The target is the HicA toxin of a toxin-antitoxin system from Pseudomonadota.

Target sequence: MPDFEKLLKKLDDLTTSANTSCNEFTNLLIALGFQIENCGSAGHKIARHPAVSLIEYPNYNCGHNKGEAVKRPYIKKLYKFVKQHEEVIKEYLQ

Starting nanobody, numbered sequentially along the chain: QLQLVESGGGLVQPGGSLRLSCEASGSISSMDTVAWYRQAPGKQRELVAWIFPRRPPDYADSVKGRFTISRDNAKNTVYLQMNSLRPEDTAIYYCAAFHPGRIVEDGHWGKGTPVTVSS

Predicted structure:
């Protein structure tokens, strides 16, 4: 059973990681309850959370090249979003 | 396997109204999220309305105040009431249902119902 606190700690650890894969990051967001939508641009993704309004959706990019690591500013943006909405996301996962 | 069938689309004049229905073959009450998307020719698919079990529905800014999503669990049906329609609302409208934490493309999708708003 994924514990919200374990998921949040893992996301925090990724904010300083040099080599976070698209799959690793996306799967963590899915475990946190995000609905991930591919955009028209290669690698561009929208992360919507059912516990948060439609107009507050962060996005990120997995890059255009195969094997490209997810850039840390995207990971930090998602971490900040989850921290900002911590109570509603935690409640949603229970 | 859950299957979704949309209906109620058609041709309507600007300012008119349509009510779209999304009928499910299985229980939609077990799904976390049910949503309406739309896609106009040559454009990316966009989220229109989103309904949740325990909070008010949510809407894209472009339709807020004009569209209303609702759910009838007894009929396994989700509706989109579309009022004050505009030509830019012309699109194929898709119903979609998701379990928690999903890639949107891997959800349960209907085939779509076309809506044309034109004089």
């Amino acid at each position: 059973m994924p514990d919200f606190e374990k998921l949040l700690k893992k996301l925090d650890d990724l904010t300083t990681s040099a080599n976070t894969s698209c799959n690793e990051f996306t799967n963590l967001l899915i475990a946190l309850g995000f609905q991930i939508e591919n955009c028209g641009s290669a690698g561009h993704k929208i992360a919507r959370h059912p516990a948060v309004s439609l107009i507050e959706y962060p996005n990120y990019n997995c890059g255009h090249n195969k094997g490209e690591a997810v850039k840390r500013p995207y990971i930090k943006k998602l971490y900040k979003f989850v921290k900002q909405h911590e109570e509603v996301i935690k409640e949603y996962l229970q | 396997q859950l299957q979704l069938v949309e209906s109620g689309g058609g041709l309507v004049q600007p300012g008119g109204s349509l009510r779209l229905s999304c009928e499910a073959s299985g229980s939609i009450s077990s799904m976390d999220t049910v949503a309406w998307y739309r896609q106009a020719p040559g454009k990316q698919r966009e989220l229109v309305a989103w309904i949740f079990p325990r909070r008010p529905p949510d809407y894209a800014d472009s339709v807020k105040g004009r569209f209303t999503i609702s759910r009838d669990n007894a009929k396994n049906t989700v509706y989109l009431q579309m009022n004050s329609l505009r030509p830019e609302d012309t699109a194929i409208y898709y119903c979609a249902a998701f379990h928690p934490g999903r890639i949107v493309e891997d959800g349960h999708w209907g085939k779509g119902t076309p809506v044309t708003v034109s004089s």

All structures and binding outcomes here are computed predictions, not measurements.

What does D58N do in the binder's CDR2? It is predicted to be very harmful. D58 hydrogen-bonds to the backbone of target L54 and rests against that residue, whereas with N58 the model cannot place the binder reliably. A charged carboxylate may accept that bond better than a neutral amide does. The starting design remains the baseline against which the next step is judged.

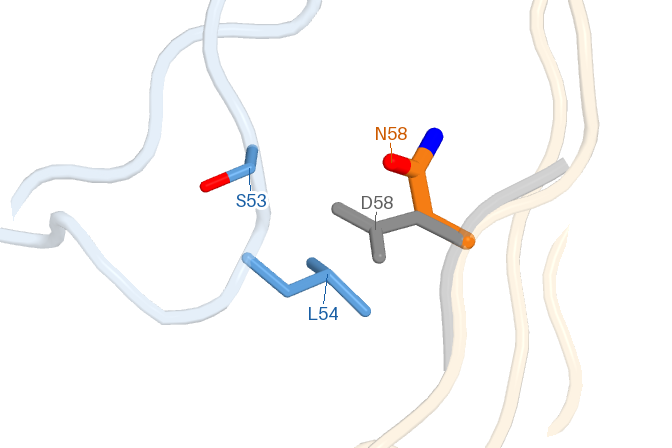
D58N overlaid on the earlier pose, with the old side chain gray, the new one orange, and target S53 and L54 blue. These views use one predicted model apiece and draw its polar contacts as dashes; the description keeps to bonds found in a majority of the models.

How does R55F, also in CDR2, fare? The modelled interaction gets much weaker, and the edit is dropped. R55 hydrogen-bonds to the backbone of target P50 and touches target A51. A phenyl ring cannot make that bond, but the variant has no dependable pose from which to confirm the cause.

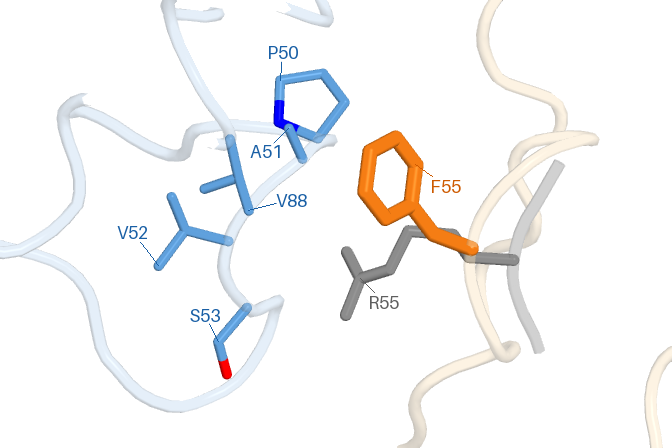
R55F near target P50, A51 and V52.

What happens with P100R in CDR3? This edit is predicted to boost binding greatly. Proline only grazes target Y92, while arginine lies against target Y92 and L93 and hydrogen-bonds to both backbones. Its reach and donor groups probably suit the exposed carbonyls at this helix end. Elsewhere, binder W50 gains contact with target H49, and binder R55 loses its bond to target P50. The baseline now carries P100R.

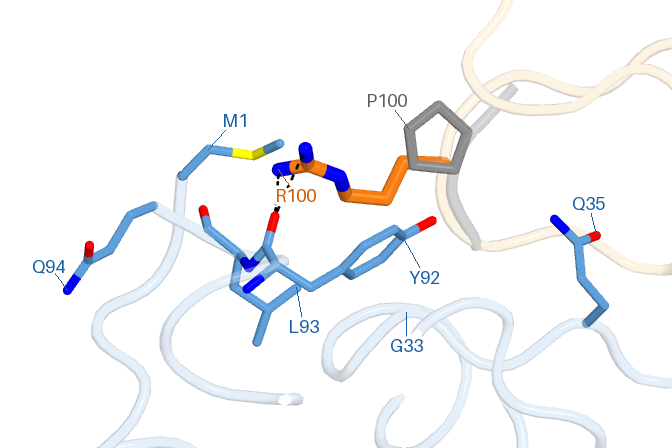
P100R beside target Y92, L93 and Q94.

With R100 in place, what does R55F do? By the model, the variant is far less likely to bind, so R55 stays. Arginine here touches target Y92, and phenylalanine touches target A51, E91 and Y92. These contacts do not explain the loss.

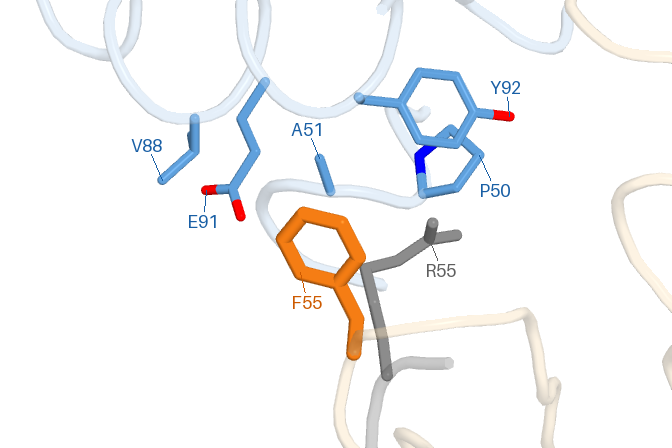
R55F among target A51, E91 and Y92.

What follows from R100W? It is predicted to diminish binding sharply and is set aside. Tryptophan still touches target Y92 and L93, but trades the bonds to their backbones for one to the backbone of target G33. Binder D32 also loses its hold on target Y92. New contacts, including a hydrogen bond from binder Y37 to target E37, apparently cannot make up for the looser grip on the helix end.

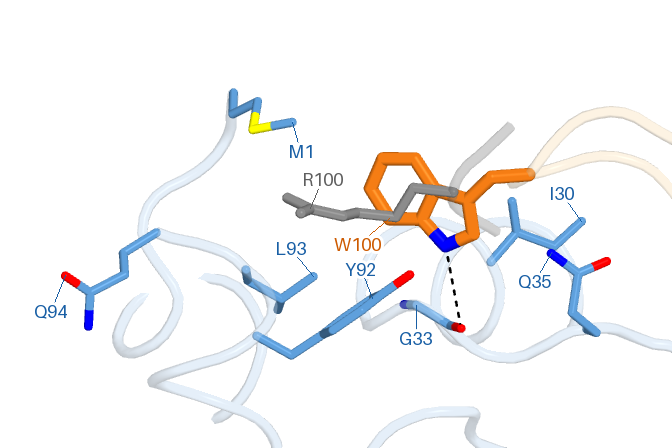
R100W with target G33, Y92 and L93.

How does the binder respond to R55G? The modelled interaction gets weaker, leaving the baseline unchanged. Arginine's contact with target Y92 disappears and glycine makes no lasting contact, although binder F52 now reaches target A51 and Y92. Added flexibility in CDR2 may contribute to the cost.

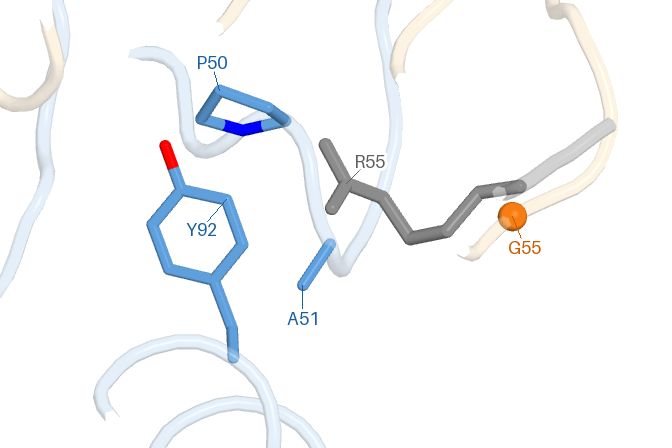
R55G near target P50, A51 and Y92.

What about F98W in CDR3? This step is predicted to be harmful, so F98 is retained. Either ring lies against target Q35, and the variant even adds a hydrogen bond between binder Y37 and target E37. The larger ring may fit less comfortably, but the contacts give no clear reason.

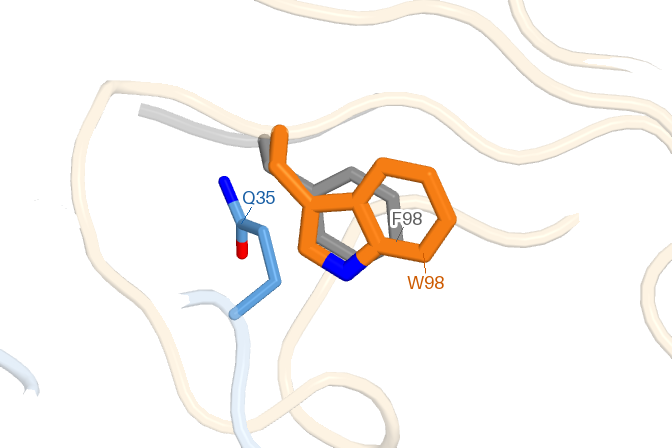
F98W next to target Q35.

What does V104R do further along CDR3? It makes binding far less likely, by the model, and is discarded. V104 sits against target Q35, I36 and E37 and pairs backbone to backbone with I36. With arginine, no trustworthy pose emerges. Valine's compact, branched shape favors an extended backbone, which plausibly suits pairing with this target strand.

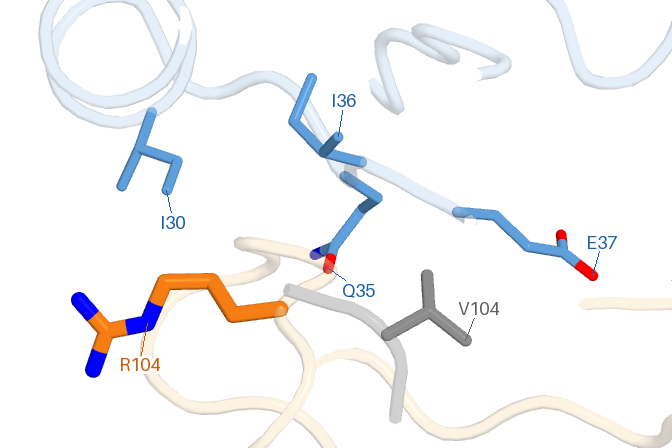
V104R overlaid on the earlier pose, beside target Q35, I36 and E37.

How does F52A in CDR2 turn out? It is predicted to be helpful. Alanine touches target P50 just as phenylalanine does, so the contact does not require a ring. Less bulk may let the loop settle more easily, though the contacts alone do not show this. F52A joins P100R in the baseline.

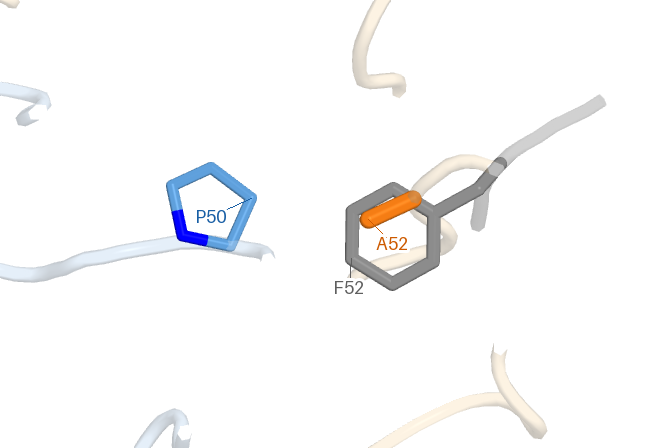
F52A against target P50.

On this baseline, what is the effect of D58N? The modelled interaction becomes much weaker, and D58 stays. Asparagine loses aspartate's bond to the backbone of target L54 and only brushes target P50. Other CDR2 residues find new contacts, but binder L47, F98 and R102 lose theirs with target R48, Q35 and F34, respectively. This suggests that aspartate helps position the whole binder.

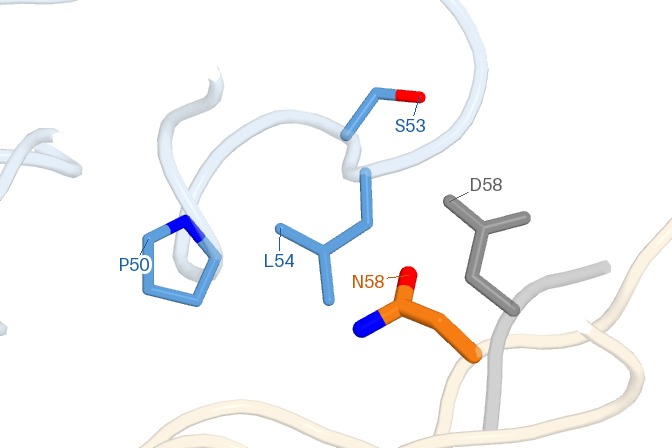
D58N with target P50, S53 and L54.

What does R55K bring? It is predicted to be harmless but offers no gain, so it is not adopted. In this baseline, R55 hydrogen-bonds to the backbones of target A51 and V52. Lysine keeps only the contact with A51, which implies that those bonds contribute little here.

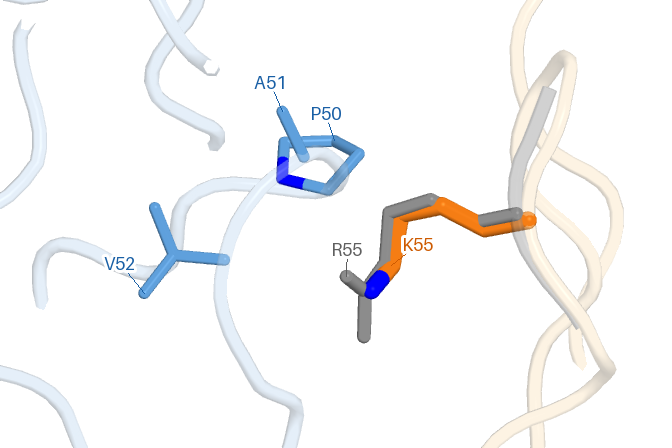
R55K beside target P50, A51 and V52.

And R55F, now that the binder has A52? Predicted binding is about the same, and the baseline keeps arginine. The ring gives up the backbone bonds and lies against target A51, E91 and Y92, while binder A52 loses touch with target P50. The same edit is very costly in the model alongside F52, so the smaller neighbor may leave room for a ring at position 55.

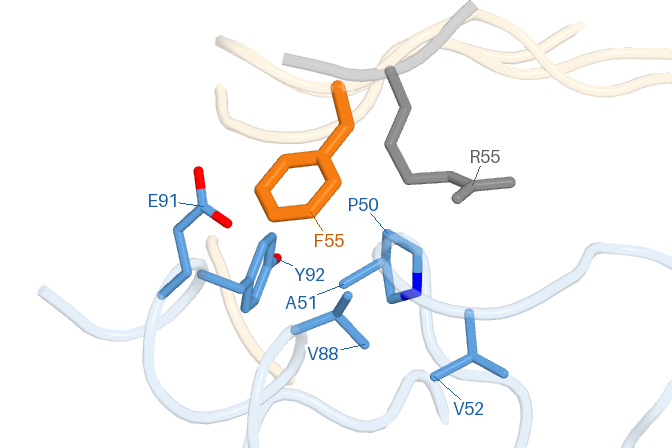
R55F with target A51, V52, E91 and Y92.

Where does R100I lead? It is predicted to diminish binding and is not kept. Isoleucine preserves the contacts with target Y92 and L93, but its side chain cannot hydrogen-bond to their backbones. As with tryptophan, simply touching this helix end seems insufficient to match arginine.

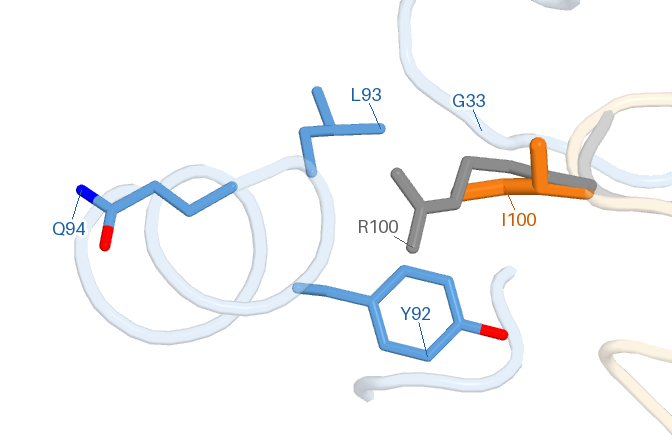
R100I near target G33, Y92 and L93.

What comes of R102T in CDR3? The modelled interaction gets stronger. Both residues pair through their backbones with target F34 and I36, but threonine also nestles against target Q35, as does binder W50 in this variant. A short, branched side chain probably suits this strand-like stretch. R102T enters the baseline with P100R and F52A.

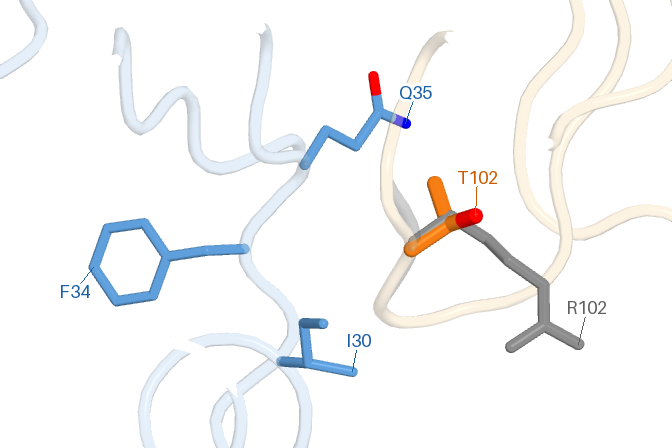
R102T beside target I30, F34 and Q35.

How does R100K compare? By the model, the variant is about as likely to bind, and R100 remains. Lysine keeps the contact and backbone bond with target Y92 but loses both with target L93, and binder P53 no longer touches target Y92. A long, positively charged donor that reaches the Y92 backbone appears to be enough.

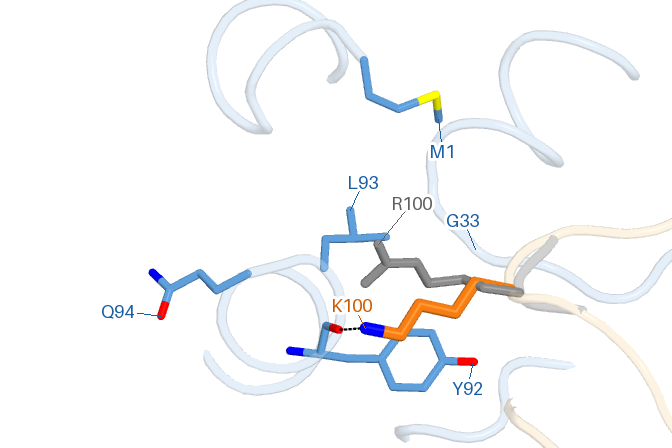
R100K near target Y92, L93 and Q94.

What does T33G do in CDR1? This step is predicted to be harmful, so threonine stays. Its hydrogen bond to target Q35 vanishes, and glycine holds no stable contact. Binder W50 also parts from target R48 and H49, and binder A52 from target P50. A new bond from the backbone of binder H99 to target Q35 does not seem to compensate.

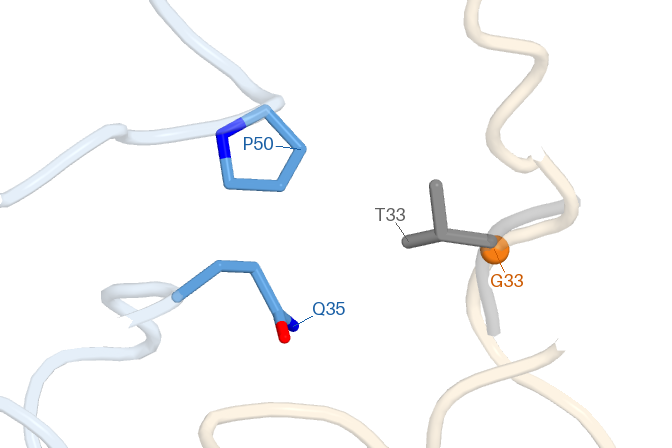
T33G with target Q35 and P50.

What is the result of T102S? The modelled interaction is essentially unchanged, and the baseline keeps T102. Serine preserves the backbone pairing with target F34 and I36 and replaces threonine's packing against target Q35 with a hydrogen bond. Target Q35 also gains a bond to the backbone of binder H99 and loses the one to binder T33, so the changes may roughly cancel.

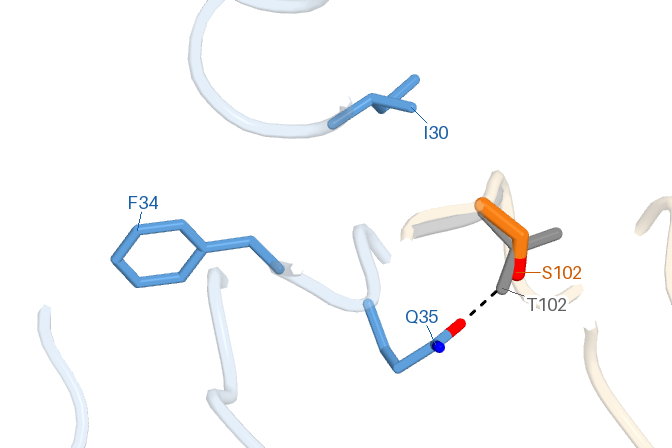
T102S beside target I30, F34 and Q35.

The best design overall carries F52A, P100R and R102T and is far more likely to bind than the start, by the model, with a confidently predicted interface.

Final sequence: QLQLVESGGGLVQPGGSLRLSCEASGSISSMDTVAWYRQAPGKQRELVAWIAPRRPPDYADSVKGRFTISRDNAKNTVYLQMNSLRPEDTAIYYCAAFHRGTIVEDGHWGKGTPVTVSS

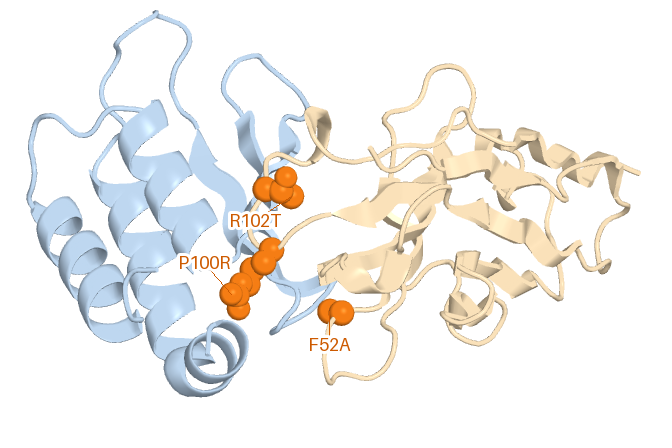
The final complex, with the target pale blue, the binder pale orange, and the side chains changed by F52A, P100R and R102T as orange spheres.

The predictions favor a binder that engages this target's backbone in several places. In CDR2, D58 holds the loop at target L54. In CDR3, arginine or lysine at position 100 reaches the helix end at target Y92, while positions 102 and 104 pair with the strand around target I36. Compact side chains do best there, with threonine or serine at 102 and valine at 104.

Around target Q35, the model prefers binder T33 to glycine and F98 to tryptophan. Against target P50 it prefers a small alanine at binder position 52, after which position 55 accepts arginine, lysine or phenylalanine. Binder L47, W50 and I103 supply hydrophobic contacts, though no step tests them. The predictions argue against asparagine at 58, isoleucine or tryptophan at 100, arginine at 104, and phenylalanine or glycine at 55 while position 52 still carries a ring.